# A minibinder against the helical face of a DUF1876 domain

The binder covered one face of a helix in a DUF1876 domain-containing protein from Streptosporangiaceae, along with parts of the nearby strands and the loop after the helix. All structures and binding outcomes here were computed, not measured, and may be mistaken.

Target sequence: MTTKRWNIGIDITEQDDETYACARLTTADGVDVTGAGHAHRSPDDRSIPEIGDEIATARALARLSHCLNQIAVKKMAPQQHVLQEVVEPNLPWELPE

Starting binder sequence: KNNYDDFIDFDYEEQKEFLKNIKKLVKEYKFDDFEDEFEVIEKLLEKIEKTKDPEEKEKLIFELMDEFNKIIDKLAKKYKEKEAQ

Predicted complex (target, then binder):
């Protein structure tokens, strides 16, 4: 049995009636994945800022989840075993060996 | 004036590539019945590209993510059905 630990950090910025959240995940493989979210508070509603915090954060986490889905789909594709590019565009110079 | 675009970036080309990768899997496994889902996502991507209002663009991006979730769920179900053969 193998256990992995992932960590997500969330930074929240409030500016006027706008709340922005950025969620950052670092996977066990060292891949850095981010998702961002935003909430706008109506000027007619003087709700406390923490409502915007939850909404923006939920949206940031949703975007982060979407990025993980993209990574998962890429991993489902067959892996090529050849070099990244057989013919390199714009390779005008070779280093001496 | 809002820092939304400076702080948060949506990569339109990355999402097109994501859809392209899903299409490749559907073709590779010879699944069918995904054309409507592909069309919905393609139309959303076009609408997002043309939208300049950050708040409306964000709403459309969440709609896009929801549609991708639906197509991924359908893909997983098709894969599970094929595995049960």
């Amino acid at each position: 049995m193998t256990t992995k630990r992932w960590n997500i950090g969330i930074d929240i910025t409030e500016q006027d009636d706008e709340t922005y959240a950025c969620a950052r995940l670092t996977t066990a493989d060292g891949v850095d994945v981010t998702g961002a979210g935003h909430a706008h508070r109506s000027p007619d509603d003087r709700s406390i800022p923490e409502i915007g915090d939850e909404i923006a954060t939920a949206r940031a986490l949703a975007r982060l989840s979407h990025c993980l889905n993209q990574i998962a789909v890429k991993k489902m594709a067959p892996q090529q075993h050849v070099l990244q590019e057989v013919v390199e565009p714009n390779l005008p110079w070779e280093l001496p060996e | 004036k809002n820092n939304y675009d400076d702080f948060i970036d949506f990569d339109y080309e990355e999402q097109k590539e994501f859809l392209k990768n899903i299409k490749k899997l559907v073709k590779e496994y010879k699944f069918d019945d995904f054309e409507d889902e592909f069309e919905v996502i393609e139309k959303l991507l076009e609408k997002i590209e043309k939208t300049k209002d950050p708040e409306e663009k964000e709403k459309l991006i969440f709609e896009l993510m929801d549609e991708f979730n639906k197509i991924i769920d359908k893909l997983a179900k098709k894969y599970k059905e094929k595995e049960a053969q």

The target helix presented R59, A62, R63, H66, N69, Q70, V73 and M76, a mix of polar and nonpolar side chains, to helices 1 and 3 of the 85-residue binder. Each candidate was made from the best design so far, called the reference, and compared with it. Replacements always refer to the binder.

## The middle of the target helix

F18Y+L25Y+I72F ranked level with the reference, the starting design. Y18 kept the phenylalanine's contacts with target H66, N69, Q70 and V73. Y25 retained target M76 but lost A77, while F72 extended from target N69 to A72 and V73. The larger aromatic side chains fitted but brought no net benefit.

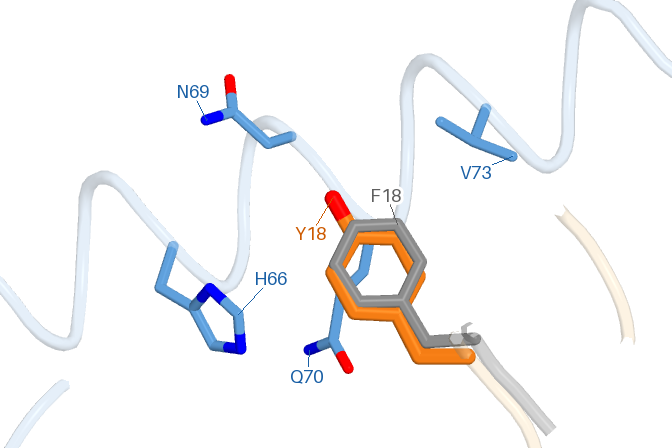
F18Y beside target H66, N69, Q70 and V73, with the old side chain gray, the new one orange and target residues blue. These views use one predicted model apiece and draw its polar contacts as dashes; the text goes by what most predictions agree on, which may be fewer bonds.

N2D+F18W+E55V ranked lower and could not be placed reliably on the target. Binder N2 and E55 had lacked stable contacts, whereas F18 had lain against the middle of the target helix. Tryptophan's double ring may have fitted poorly there, although it was not tested alone.

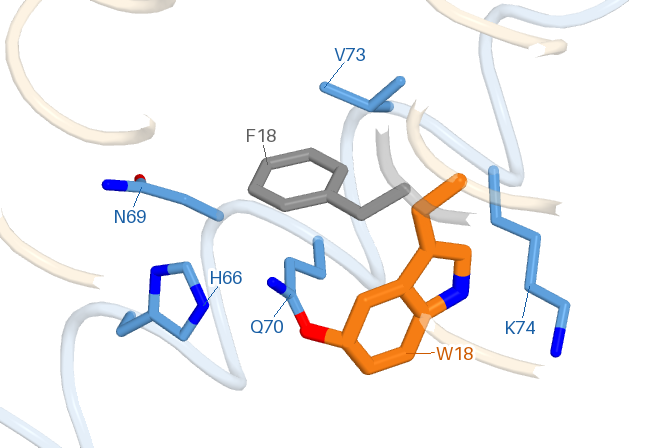
F18W with target H66, N69, Q70, V73 and K74.

I22S+F68Y left the ranking about where it was. The small, polar S22 only grazed target V73, against which isoleucine had rested, and Y68 kept an aromatic ring against target H66. The binder shifted, apparently tolerating the reduced nonpolar contact.

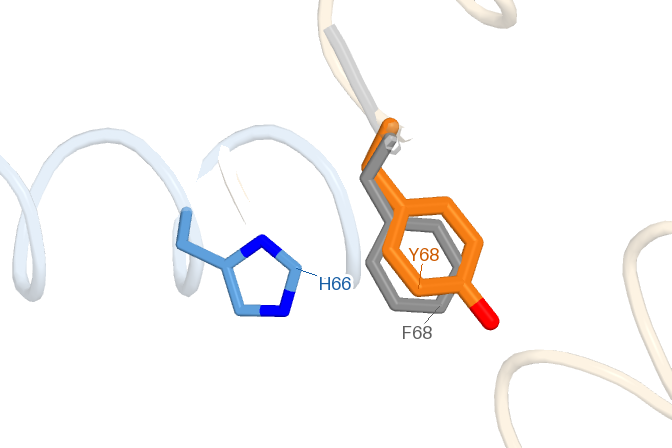
F68Y beside target H66, with the old binder superimposed on the new pose.

With N3I+N69Q, the modelled interaction got stronger, and the candidate became the reference. Position 3 in helix 1 gave up a faint contact with target Y20. In helix 3, binder Q69 preserved the hydrogen bond to target N69 as the pose shifted. Its longer amide side chain may have allowed better seating, but neither replacement was isolated.

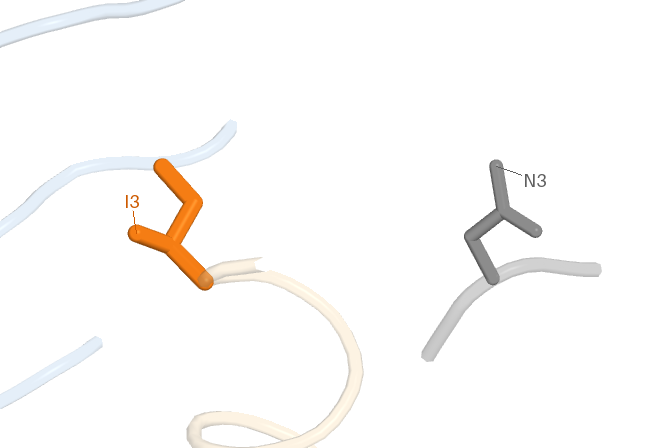
N3I, with the old binder superimposed on the new pose and no target residue near enough to draw.

## The flanks and center of the contact surface

N21Q+I61R+Y79H ranked lower. Positions 21 and 61 lost light contacts with target V73 and K74 and with R63, respectively. Position 79, at the end of helix 3, left target M76 for T13 as the binder adopted a different pose. An arginine near target R63 could have been repelled, and histidine offered M76 less nonpolar surface than tyrosine.

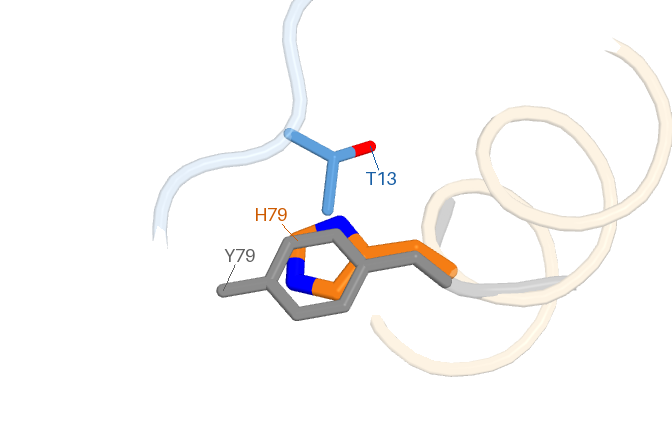
Y79H beside target T13, with the old binder superimposed on the new pose.

F18E+K20I+L25E fell far below the reference and yielded no dependable binding geometry. Binder K20 had made no lasting contact, but F18 had covered the middle of the target helix and L25 had met target V73, M76 and A77. Substituting carboxylates for both hydrophobic side chains probably made these surfaces costly to bury.

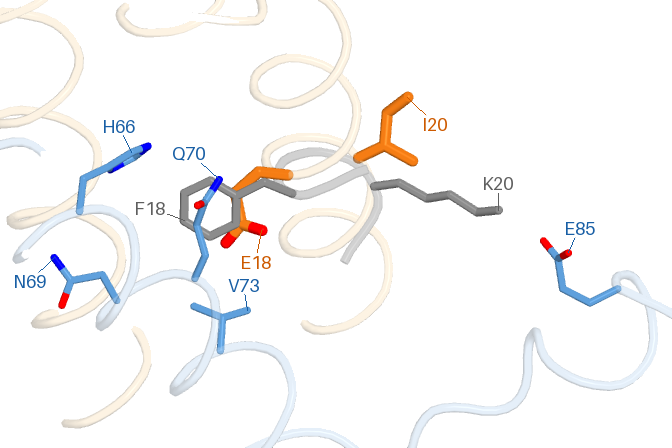
F18E and K20I with target H66, N69, Q70, V73 and E85.

For K24E+M65H+I72A, the modelled interaction got weaker. Position 24 remained out of contact. Methionine 65 had spanned target A62, R63 and H66, but histidine reached only H66, and binder A72 merely brushed target N69 and V73. Binder F18 also lost target N69, and I22 lost V73, suggesting looser packing across both binder helices.

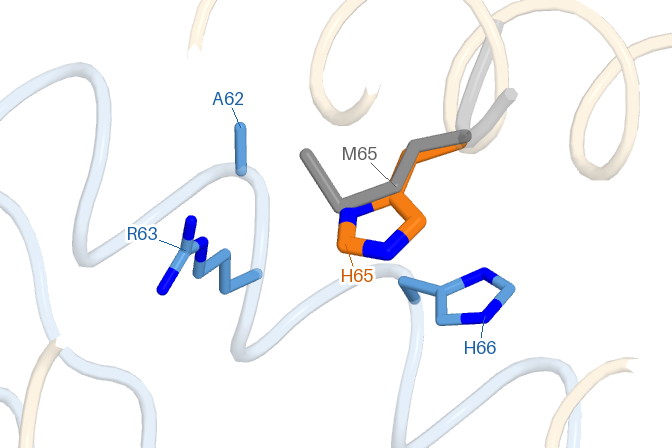
M65H with target A62, R63 and H66.

Y4T+F18W+E58F ranked far lower, with no trustworthy placement on the target. Binder Y4 had rested against target Y20, and E58 had been marginally in contact with H38 and R59. This was another poor result involving W18, which strengthened the suspicion that it was too bulky without excluding the other replacements as causes.

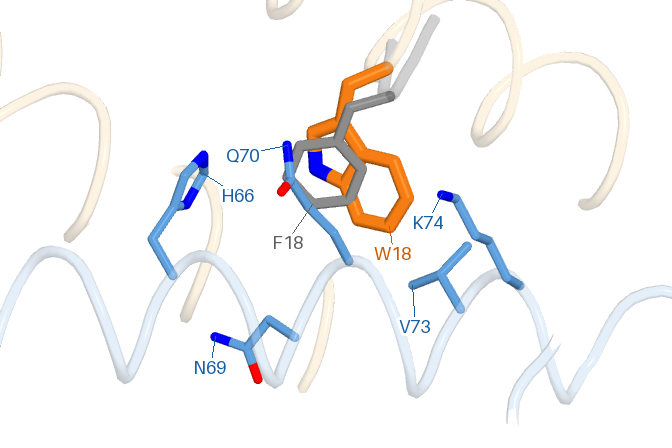
F18W among target H66, N69, Q70, V73 and K74.

## The strands beside the helix

F7M alone ranked higher and was carried forward. Near the start of helix 1, phenylalanine had contacted target Y20, whereas methionine reached C22. The pose shifted, binder Y4 gained a hydrogen bond and packing with target T13, and binder I8 met A36. A flexible, unbranched side chain may have let this end of the binder settle more closely against the strands.

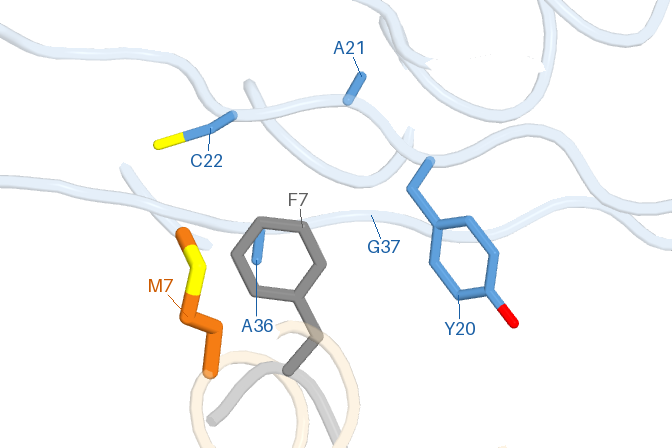
F7M with target Y20, A21, C22, A36 and G37.

D6K+E83L strengthened the modelled interaction further and became the reference. Neither position held a stable target contact before or after, so the contacts did not explain the gain. Removing two acidic side chains could have altered long-range electrostatics or the stability of the binder's helices.

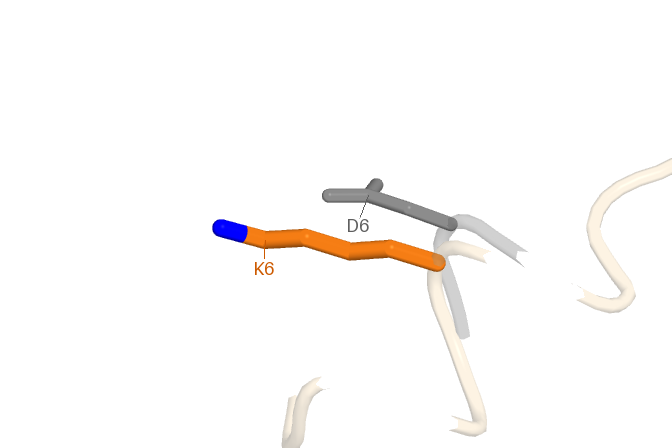
D6K, with no target residue near enough to draw.

Y4K+Q15N made no appreciable difference to the ranking. Lysine lost the tyrosine's contacts with target T13 and Y20. The shorter N15 kept a hydrogen bond to target H66 but not to Q70, and binder F62 lost target R63. These contacts appeared dispensable in this combination.

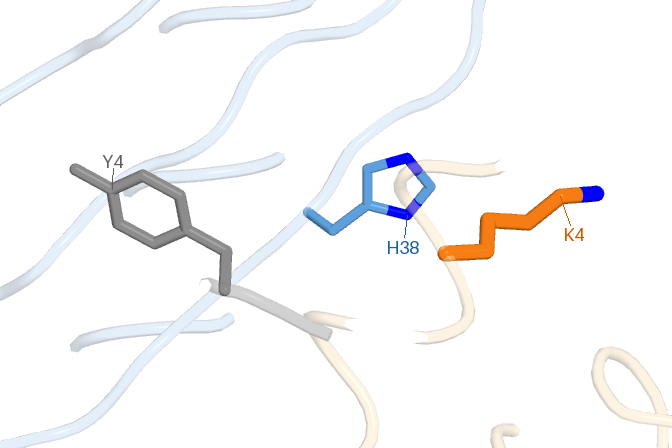
Y4K near target H38, with the old binder superimposed on the new pose.

## Around target R63 and H66

M65W+L75M ranked far lower. W65 retained contacts with target A62, R63 and H66 and added a hydrogen bond to H66, while position 75 stayed against target M76. The pose shifted: binder E14 gained a salt bridge to target R63 and a hydrogen bond to Q70, and M7 reached R59, but F62 lost R63. The added contacts did not account for the decline, which may have reflected strain from accommodating the rigid indole.

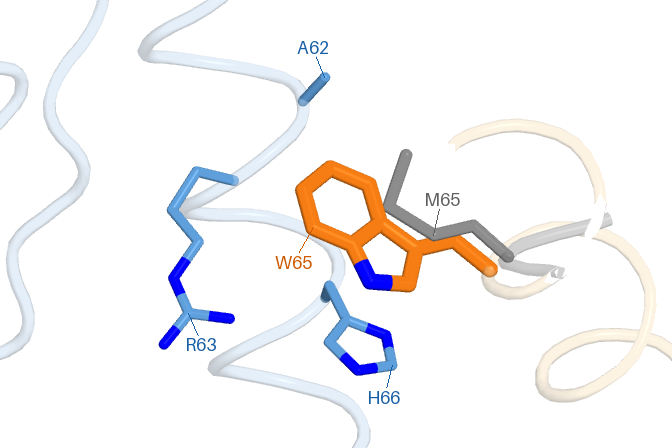
M65W with target A62, R63 and H66.

The ranking held steady with E14I+F68A. Position 14 traded a faint contact with target Q70 for packing against V86 and P89, while A68 scarcely reached target H66. In the shifted pose, binder D11 formed a salt bridge with target R63, and I3 and Y4 met P92 and H38. Binder Q15 lost its bond to target Q70, and M65 lost A62 and R63. Gains and losses may have cancelled.

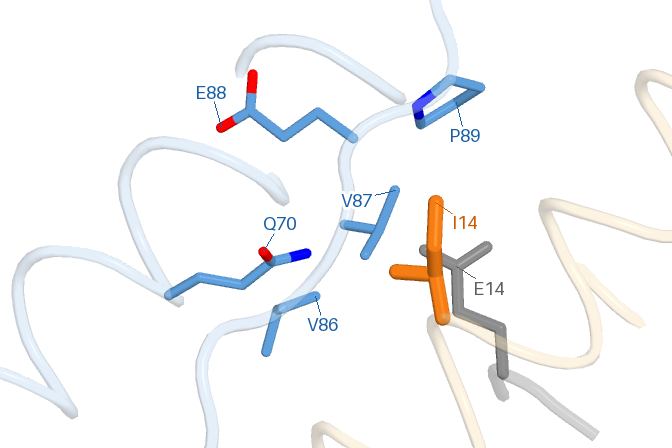
E14I with target Q70, V86, V87, E88 and P89.

F68L on its own weakened the modelled interaction. Leucine still contacted target H66, and binder E58 gained contact with R59, so no lost contact explained the result. A flat ring may suit the histidine better than a branched side chain does. It was not indispensable, however, since alanine had been tolerated alongside E14I.

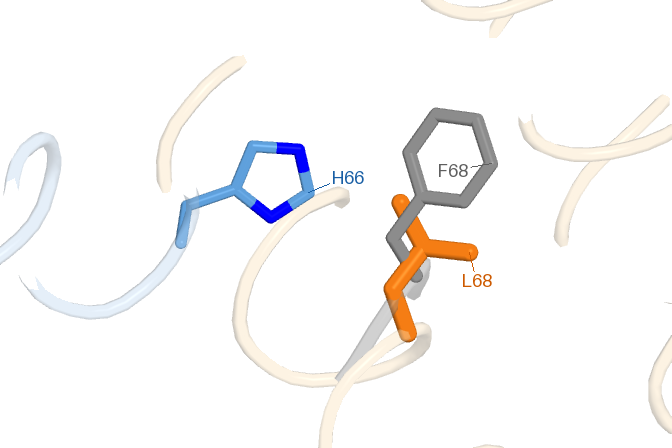
F68L beside target H66.

F10N+V26I+I72V ranked higher and replaced the reference. Positions 10 and 26 had no stable target contacts in either form, and the smaller V72 remained against target N69. Elsewhere, binder Y4 met target H38, M7 met R63, and D11 formed a salt bridge with R63. Binder Q15 lost its bond to target Q70, L25 lost V73 and M65 lost A62. Better engagement of the arginine may have outweighed these losses, though no single replacement could be credited.

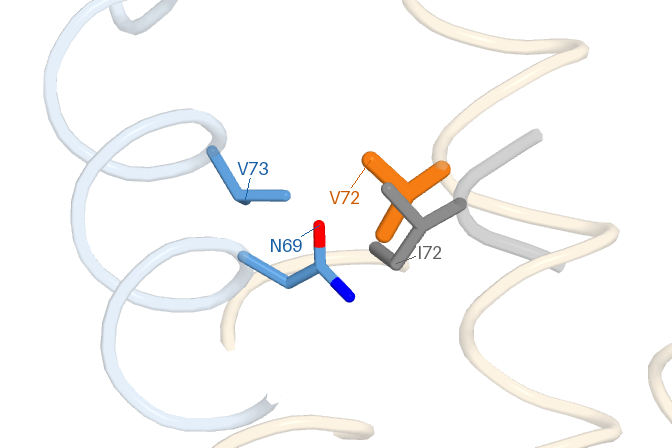
I72V with target N69 and V73.

## Both ends of the target helix and its center

Y4F+Y29G+F62Y produced a far weaker modelled interaction. F4 stayed against target H38, and Y62 kept R59, A62 and R63 while adding a hydrogen bond to R63. Binder M65 gained target R63 as M7 lost it. Glycine 29 removed both a hydrogen bond to the backbone of target M76 and packing against P78, which binder E28 also left. That loss, with glycine's tendency to destabilize helices, was a plausible but unisolated cause.

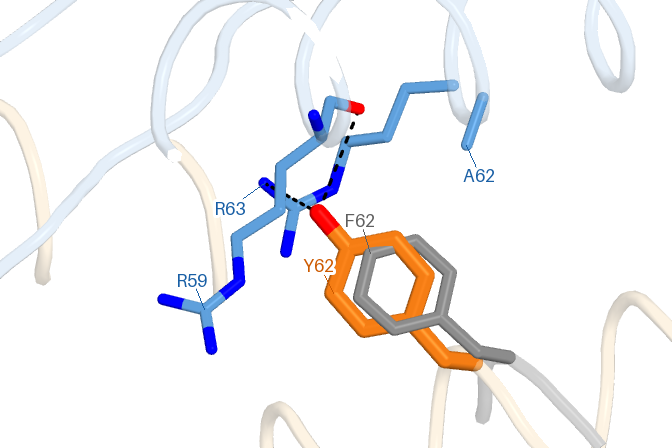
F62Y with target R59, A62 and R63.

F18L+M65S ranked lower. Leucine kept target Q70 and V73 but lost H66 and N69, and serine retained only a trace of methionine's contact with H66. Binder M7 moved from target R63 to G37 and H38. Together, the smaller side chains probably left the histidine insufficiently covered.

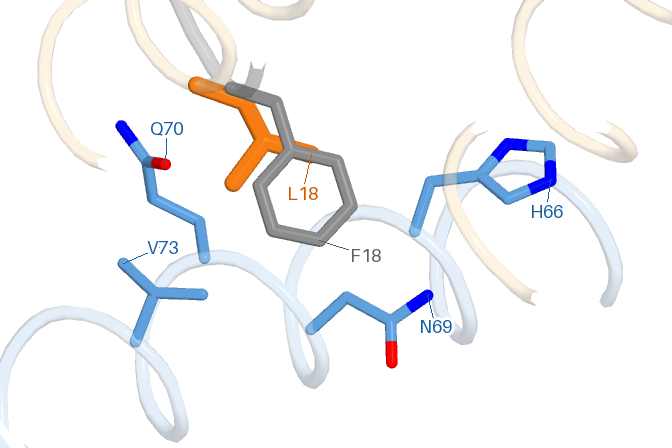
F18L with target H66, N69, Q70 and V73.

A76Y ranked about the same and was not retained. Tyrosine turned a glancing contact between binder helix 3 and target M76 into full packing. Binder L25 and Y79 already lay against that methionine, so further coverage may have added little.

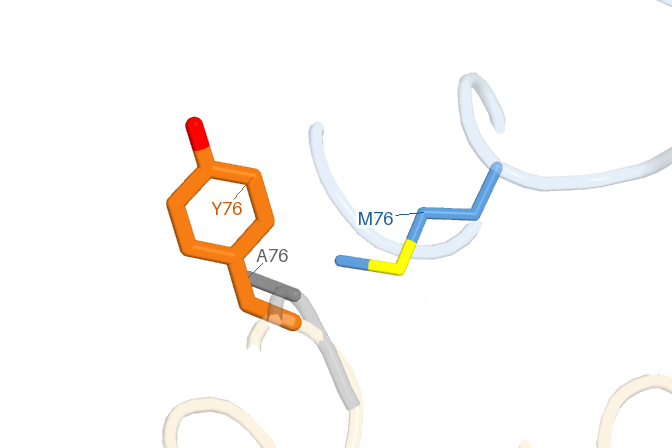
A76Y beside target M76.

## What the target favors

The best design carried N3I+D6K+F7M+F10N+V26I+N69Q+I72V+E83L. It ranked far higher than the start, and its interface was predicted with confidence.

Final binder sequence: KNIYDKMIDNDYEEQKEFLKNIKKLIKEYKFDDFEDEFEVIEKLLEKIEKTKDPEEKEKLIFELMDEFQKIVDKLAKKYKEKLAQ

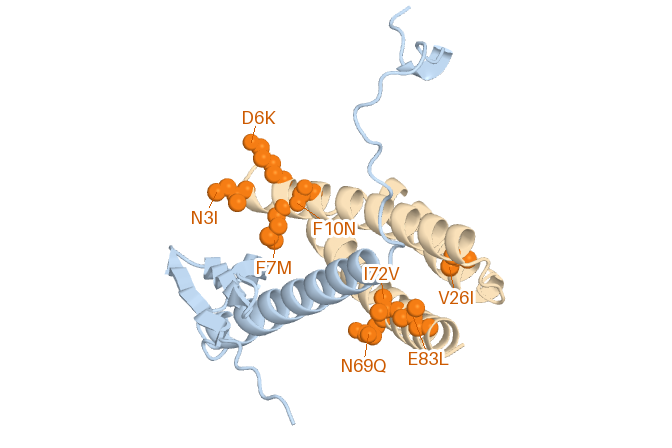
The final complex, with the target pale blue, the binder pale orange and side chains that differ from the start as orange spheres.

At the center, the predictions favored a single aromatic ring at binder position 18, spanning target H66, N69, Q70 and V73. Phenylalanine was retained and tyrosine tolerated. Target H66 was also surrounded by binder M65, F68 and a hydrogen bond from Q15, while target N69 met a polar amide at binder Q69 and a modest hydrophobic side chain at V72.

Toward the strands, they favored flexible methionine over phenylalanine at position 7, against target A36 and R63, with binder Y4 beside H38. Target R63 paired with the acidic binder residues D11 and E58, and binder F62 covered R59, A62 and R63. At the opposite end, the favored design placed hydrophobic I22, L25 and Y79 over target V73, M76 and A77, with binder Y29 bonding to the M76 backbone and resting against P78.

The predictions argued most directly against leucine at 68. They also disfavored candidates with tryptophan, glutamate or leucine at 18, histidine, tryptophan or serine at 65, glutamate at 25, or glycine at 29, although each came with other replacements. Overall, they favored moderately sized side chains matched to this surface, and extra bulk or hydrogen bonds alone did not ensure a higher rank.